# Tuning a nanobody against a Croceitalea response regulator

The target is a two-component response regulator from Croceitalea, possibly just one domain of it: MKINKVYIIDDDLITQFGIKKLLSRVDPDCEVLQFENGKTALSGILADMEKDALPNVLFLDINMPIMDGWQFLEELVKLPIAQKLLINILTSSIDKYDQMKWKEYKMKSHHIIKYDNKPIYQIDIEQLLSVNIAS

The starting binder is a 118-residue nanobody: EVQLQESGGGLVQAGGSLRLSCAASGSSRIIAAAGWYRQAPGKQREVVAVIRNDGRTKYVDSVKGRFTISRDNAKNTVYLQMNSLKPEDTAVYYCNVDIDSPRGTDEWGKGTLVTVSS

A model of the two together, with the target as the first chain:
């Protein structure tokens, strides 16, 4: 599957800057939309649903102001989205509670939900794209 | 296409200061974000600091409290004030910018060498 559009949903400036740079190197034709909380990202999803222009890939941080990553994911899985989205959950730490929440959403949703540690490197982007193509 | 010109590097004693500049030209688009990177001999290029057009900044731990990133939007120029320099800060310093566009760019300048002697 070709990746045409990516959401980066993270309030961390280094992560935002870095992932966009890595995407431009790995897939320069990819459109990147950037959001700093779950509420604005959800509004973006709703708008792109209406345009039939949903992202293929989301990078989703957990700890964000206004609406965090779990709250965003809860709203996302309620939406009637037939296509599979690749959701890569990002975290700065390994927490057993967060791992349990990740597995819970994997079971609740038809979307492909992965869980990775920050920082994100070029090899991580390449591996993510490889799994996406195989799926 | 954006052209980047780093300047301000040089030889300085440990504890000294340098101010790096990065001029961006060749595009009328606004710089949405900018970053400074460095590459020491035999090592990978690493991020040092990032600044957004709203003024927010983020630094890696090794330079916090010593380095300050800033920008002049009217001149499309990004700065790195480096204080309390250490020999381990010796590297070629590169700037990089993210223009106000949904598509990223992978443009790098030639860098500016900073050498910190003990």
């Amino acid at each position: 599957m070709k990746i045409n559009k990516v959401y980066i949903i993270d309030d961390d400036l280094i992560t935002q800057f870095g992932i966009k740079k890595l995407l431009s190197r790995v897939d320069p034709d990819c459109e990147v939309l950037q959001f700093e909380n779950g509420k604005t990202a959800l509004s973006g999803i709703l708008a792109d649903m209406e345009k039939d222009a949903l992202p293929n890939v989301l990078f989703l941080d957990i700890n964000m102001p206004i609406m965090d990553g779990w709250q965003f994911l809860e709203e996302l899985v309620k939406l009637p989205i037939a296509q599979k989205l690749l959701i890569n959950i990002l975290t700065s730490s390994i927490d057993k509670y967060d791992q349990m929440k990740w597995k819970e959403y994997k079971m609740k949703s038809h979307h492909i939900i992965k869980y990775d540690n920050k920082p994100i490197y070029q090899i991580d982007i390449e591996q993510l794209l490889s799994v996406n193509i195989a799926s | 296409e954006v052209q980047l010109q780093e300047s301000g590097g040089g030889l300085v004693q440990a504890g000294g200061s340098l101010r790096l500049s990065c001029a961006a030209s060749g595009s009328s688009r606004i710089i949405a974000a900018a970053g400074w990177y460095r590459q020491a001999p035999g090592k990978q290029r690493e991020v040092v600091a990032v600044i957004r057009n709203d003024g927010r900044t983020k630094y890696v731990d090794s330079v916090k409290g010593r380095f300050t990133i800033s920008r002049d939007n009217a001149k499309n120029t990004v700065y790195l004030q480096m204080n309390s320099l250490k020999p381990e800060d010796t590297a070629v310093y590169y700037c990089n910018v993210d223009i106000d566009s949904p598509r990223g760019t992978d443009e790098w300048g030639k860098g500016t060498l900073v050498t910190v002697s003990s």

The site centers on a target helix bearing nonpolar Leu13, Ile14 and Phe17, followed by Lys20, Lys21 and Ser24. Nearby lie acidic Asp12 and Glu36, a loop containing Pro28 and Asp29, and a strand containing Val32. The nanobody's CDR2 loop meets the start of the helix, while CDR3 runs past the lysines toward the loop and strand.

Residues are numbered sequentially along each chain, not by an antibody scheme. All structures and outcomes here are computed, not measured.

## Alanine in place of Thr105

Thr105, in CDR3, hydrogen-bonds through its backbone to the target's Lys21 and Ser24. Alanine is predicted to weaken binding. The model cannot place the mutant reliably, and since alanine keeps the same backbone groups, those contacts do not explain why.

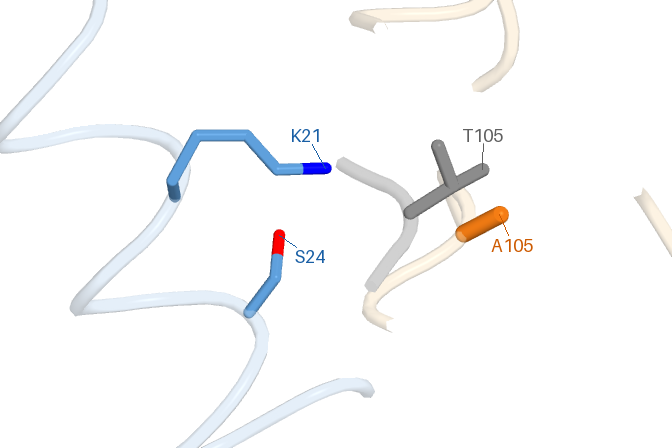
Alanine in place of Thr105 near target Lys21 and Ser24, with the old side chain gray, the new one orange and target residues blue. Only one of the repeated predictions is pictured each time, with dashes for its possible hydrogen bonds; some don't hold up in repeat predictions, and the text doesn't count them.

## Serine in place of Pro102, arginine in place of Thr105

Thr105 changes again, along with Pro102, which pairs backbone to backbone with the target's Val32. Predicted affinity rises, and this mutant becomes the running best.

Ser102 keeps the backbone bond. Arg105 trades threonine's partners for the target loop, packing against Pro28, bonding to its backbone and forming a salt bridge with Asp29. That charge pairing plausibly helps, though the two substitutions share the credit.

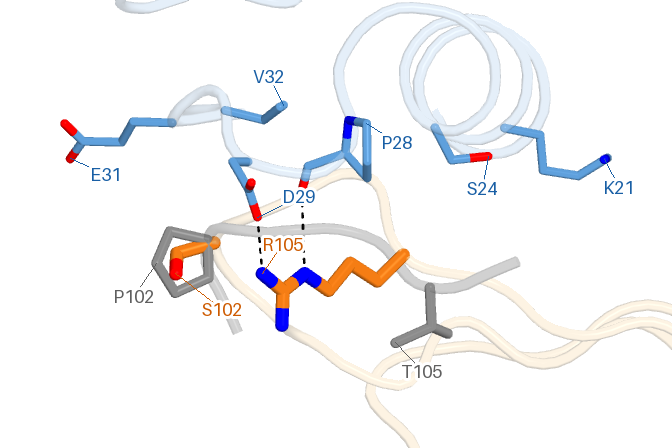
Serine at 102 and arginine at 105, with target Lys21, Ser24, Pro28, Asp29 and Val32.

## Glutamine in place of Asn96

In the running best, Asn96 of CDR3 rests against the target's Phe17. Glutamine brings a large predicted loss, with no dependable pose. The amide is the same, so the extra methylene may be too much for this spot.

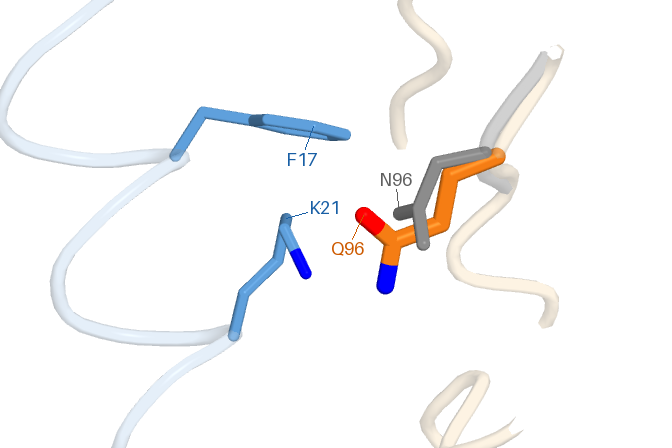
Glutamine at 96, overlaid on the earlier pose beside target Phe17 and Lys21.

## Aspartate in place of Ser102

Ser102 holds the backbone bond to target Val32. With aspartate, the nanobody is less likely to bind, by the model. The bond survives and the binder's Asp98 even gains contacts, so the cause is unclear. Repulsion from the target's nearby Glu31 is one possibility.

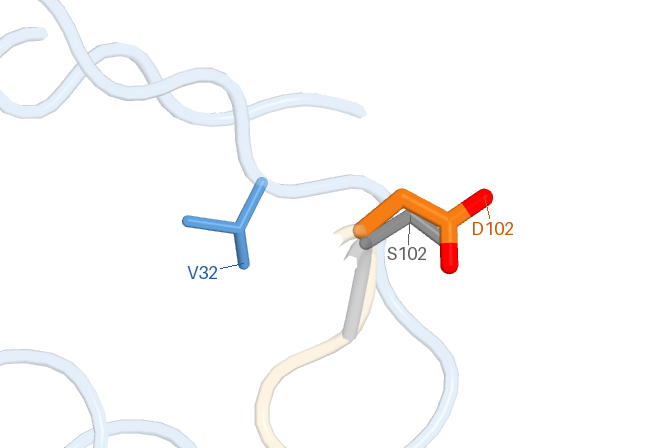
Aspartate at 102 beside target Val32.

## Tyrosine in place of Arg52, proline in place of Gly104

Arg52, in CDR2, lies against target Leu13 and forms a salt bridge with Glu36. Gly104 only grazes the target. The pair is predicted to strengthen binding and joins the running best.

Tyr52 gives up the salt bridge, stays against Leu13 and hydrogen-bonds to the backbone of Leu13 and Phe17. Pro104 nestles among the target's Lys20, Leu23, Ser24, Pro28, Cys30 and Val32. Its ring probably fills a hollow and stiffens CDR3, although neither substitution is tested alone.

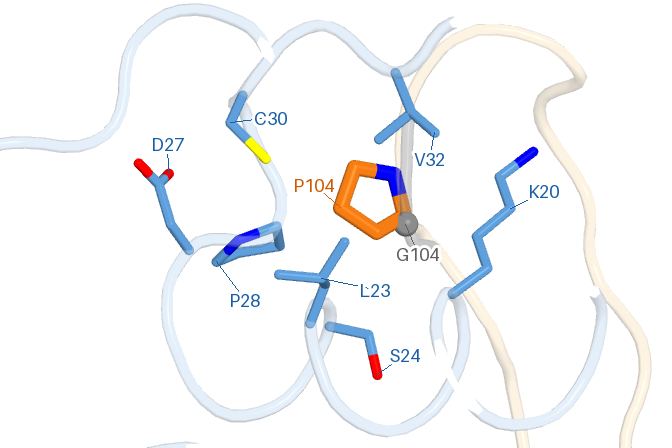
Proline at 104 among target Lys20, Leu23, Ser24, Pro28, Cys30 and Val32.

## Glutamine in place of Asp98, lysine in place of Arg103

Asp98 forms a salt bridge with target Lys20, while Arg103 hydrogen-bonds to Lys20 and to the backbone of Asp29. Predicted affinity falls sharply, and no convincing complex emerges. Glutamine removes a charge facing the lysine, and lysine offers fewer hydrogen-bond donors than arginine. Either could be responsible.

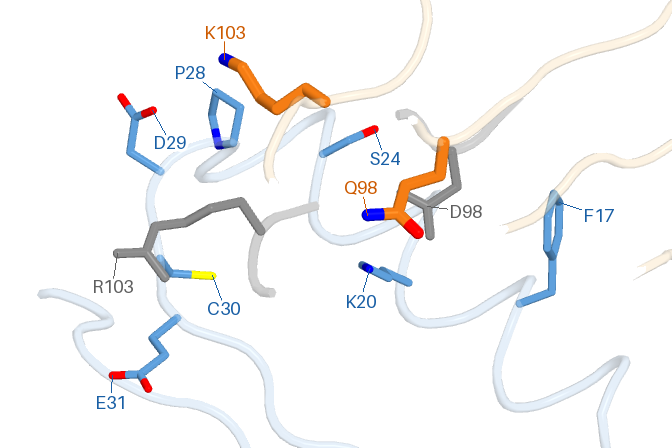
Glutamine at 98 and lysine at 103, overlaid on the earlier pose near target Phe17, Lys20 and Asp29.

## Proline in place of Gly35

Gly35, in CDR1, just brushes the target's Phe17. The model finds this mutant far less likely to bind and cannot settle on a pose. Proline restricts the backbone and removes its amide hydrogen, which may disturb the nanobody's own fold.

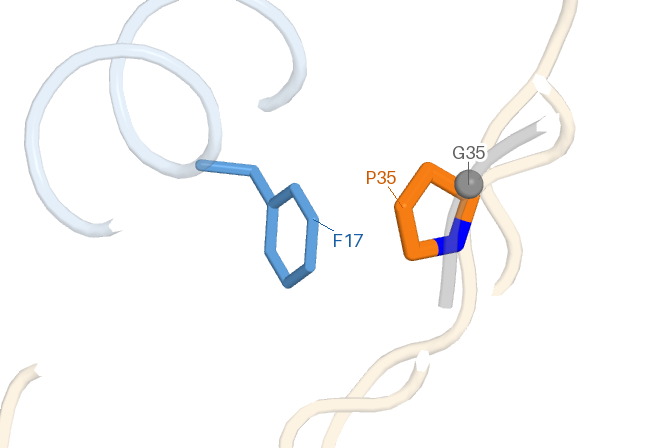
Proline at 35 near target Phe17.

## Alanine in place of Arg105

Arg105 lies against target Pro28 and pairs with Asp29. Alanine is predicted to weaken binding greatly, leaving no trustworthy pose. This single substitution isolates the arginine side chain and suggests that its reach and charge anchor CDR3 to the target loop.

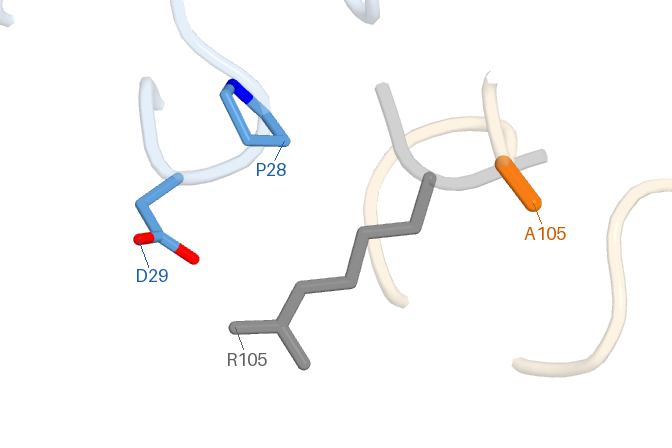
Alanine at 105, overlaid on the earlier pose beside target Pro28 and Asp29.

## Glutamine in place of Asp106

Asp106 hydrogen-bonds to the target's Ser24. Predicted affinity is about the same with glutamine, so the running best keeps aspartate. Gln106 packs against target Phe17 and Lys21 instead, while the binder's Asn96 loses its packing with Lys21. The changes may simply cancel.

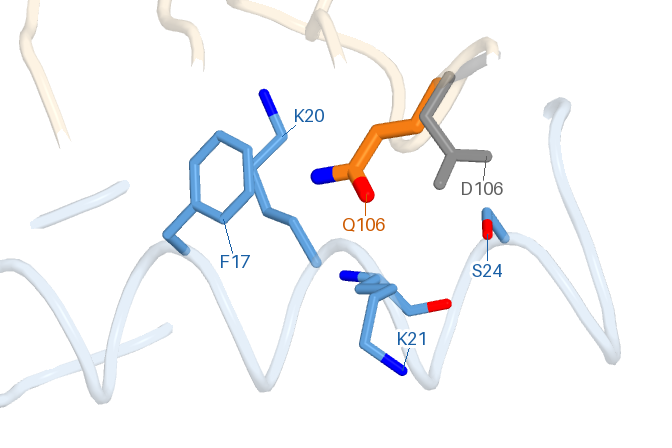
Glutamine at 106 with target Phe17, Lys20, Lys21 and Ser24.

## Glutamine in place of Lys58, glutamine in place of Pro104

Lys58, in CDR2, pairs with target Asp12 and lies across Leu13 and Ile14. Pro104 occupies the hollow around target Leu23. The result is a predicted loss.

Gln58 keeps the packing but replaces the salt bridge with hydrogen bonds. Gln104 merely skims Ser24 and Pro28, and the binder's Asp100 and Ser101 lose their backbone bonds to target Lys20. The vacated hollow is a likely cause, though the lost charge may contribute.

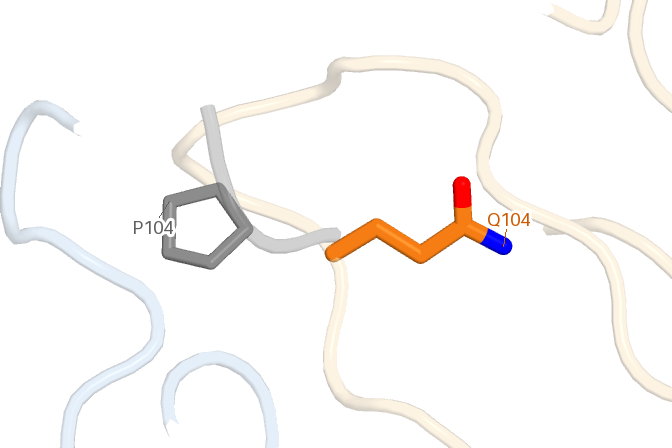
Glutamine at 104, with the old binder overlaid on the new pose and no target residue close enough to draw.

## Leucine in place of Val50, tyrosine in place of Arg103

Val50, in CDR2, touches the target's Leu13, Ile14 and Phe17, and Arg103 bonds to Lys20 and Asp29. Binding is predicted to be much weaker, with no reliable placement. Leucine may crowd a snug nonpolar patch, or tyrosine may be a poor substitute for arginine beside the acidic loop.

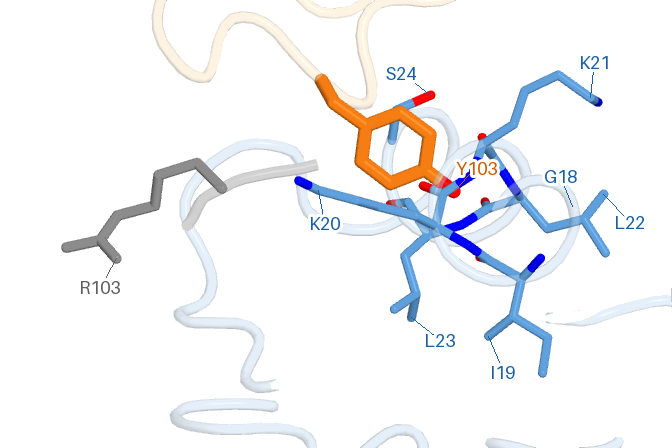
Tyrosine at 103, overlaid on the earlier pose beside target residues Gly18 through Ser24.

## Valine in place of Gly35, leucine in place of Tyr59

Both residues make only glancing contact, Gly35 with target Phe17 and Tyr59 with Ile14. Together the substitutions give a steep predicted loss.

Val35 now packs against Phe17, but the binder's Tyr37 no longer does, and Asn96 loses packing with target Lys21. Leu59 makes no lasting contact. Valine may displace a better arrangement, though its effect cannot be separated from leucine's.

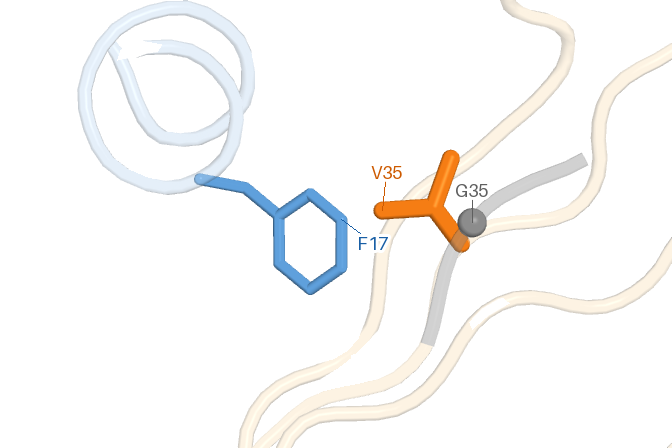
Valine at 35 beside target Phe17.

## Glutamate in place of Asp98

Asp98 packs against target Lys20 and forms a salt bridge with it. Glutamate makes the nanobody more likely to bind, by the model, and is carried forward.

Glu98 bridges to both Lys20 and Lys21 and packs against Phe17. The same charge on a longer side chain appears to suit the lysine pair, outweighing the backbone bonds to Lys20 that the binder's Asp100 and Arg103 lose.

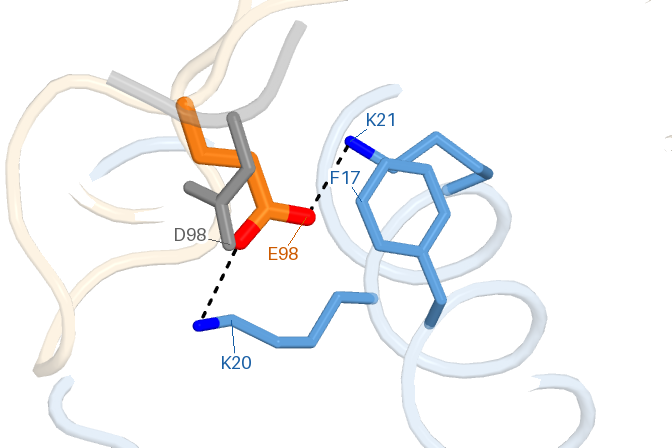
Glutamate at 98 with target Phe17, Lys20 and Lys21.

## Serine in place of Gly35, leucine in place of Ser102

Gly35 sits at the edge of target Phe17, and Ser102 pairs with the backbone of Val32. Predicted affinity drops steeply, and the pose is uncertain. Even serine may be too large at 35, consistent with proline and valine, but leucine at 102 could also be the cause.

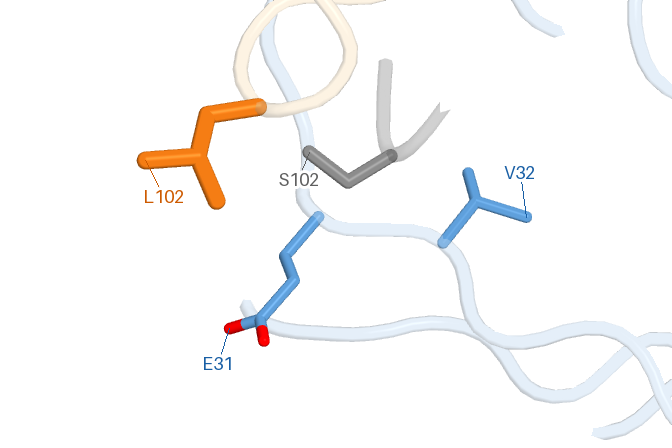
Leucine at 102, overlaid on the earlier pose near target Glu31 and Val32.

## Tryptophan in place of Ala34, serine in place of Arg105

Ala34, in CDR1, scarcely reaches target Phe17, whereas Arg105 grips Pro28 and Asp29. This mutant is far less likely to bind, by the model, which finds no credible pose. Serine, like alanine, cannot supply the salt bridge, and the bulky tryptophan may add a clash.

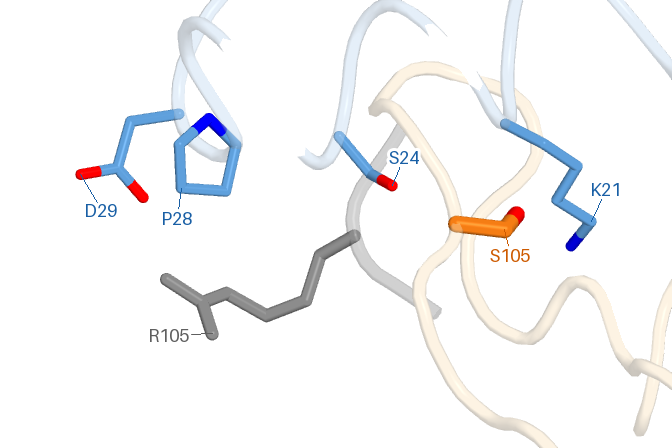
Serine at 105 with target Lys21, Ser24, Pro28 and Asp29.

## Glycine in place of Lys58, tyrosine in place of Arg105

Each old residue pairs with a target aspartate, Lys58 with Asp12 and Arg105 with Asp29. The substitutions are predicted to weaken binding severely.

Gly58 hardly meets target Leu13 and Ile14, and Tyr105 makes only a backbone bond to Lys21. The binder's Gln44 also loses contact with target Tyr121. Removing salt bridges at both ends of the site probably loosens the whole interface.

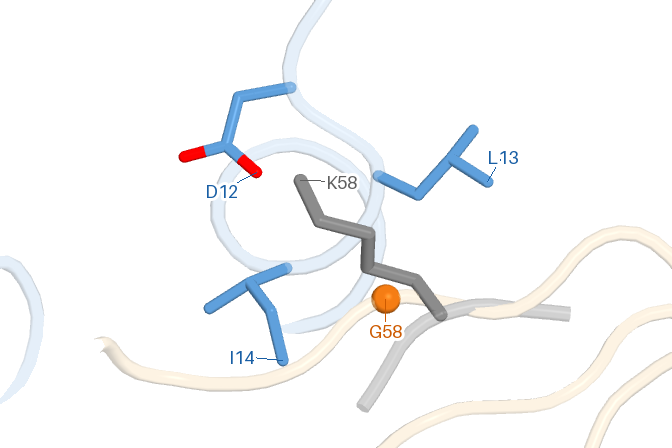
Glycine at 58 near target Asp12, Leu13 and Ile14.

## The resulting design

The best design overall carries Tyr52, Glu98, Ser102, Pro104 and Arg105. It has a confidently modelled interface and is predicted to bind far better than the starting nanobody: EVQLQESGGGLVQAGGSLRLSCAASGSSRIIAAAGWYRQAPGKQREVVAVIYNDGRTKYVDSVKGRFTISRDNAKNTVYLQMNSLKPEDTAVYYCNVEIDSSRPRDEWGKGTLVTVSS

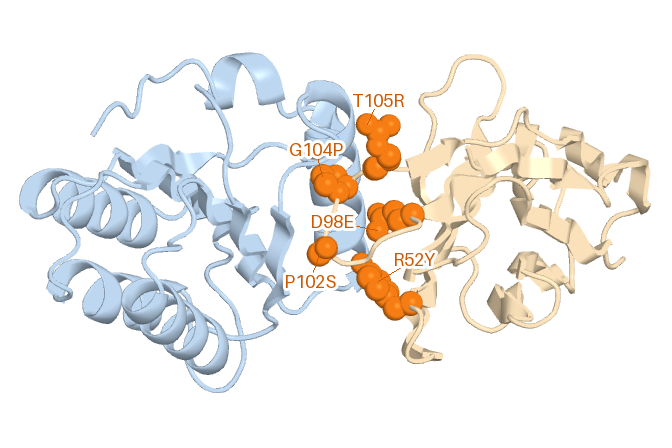
The final complex, with the target pale blue, the binder pale orange and side chains that differ from the start as orange spheres.

## What this target wants

The predictions favor close packing on the target's Leu13, Ile14 and Phe17, supplied by binder residues including Tyr37, Val50, Tyr52 and Asn96. Around that patch they favor complementary charges with enough reach: glutamate at 98 for target Lys20 and Lys21, and arginine at 105 for Asp29. Lys58 facing Asp12, Arg103 beside Asp29 and Pro104 in the hollow by Leu23 also look worth keeping, though they change only in paired substitutions.

The predictions disfavor glutamine at binder position 96, aspartate at 102 and alanine at 105, and no mutant that replaces Gly35 fares well. Position 106 tolerates either aspartate or glutamine. Near the target's Phe17, added bulk is favored only selectively, so check what each new contact displaces.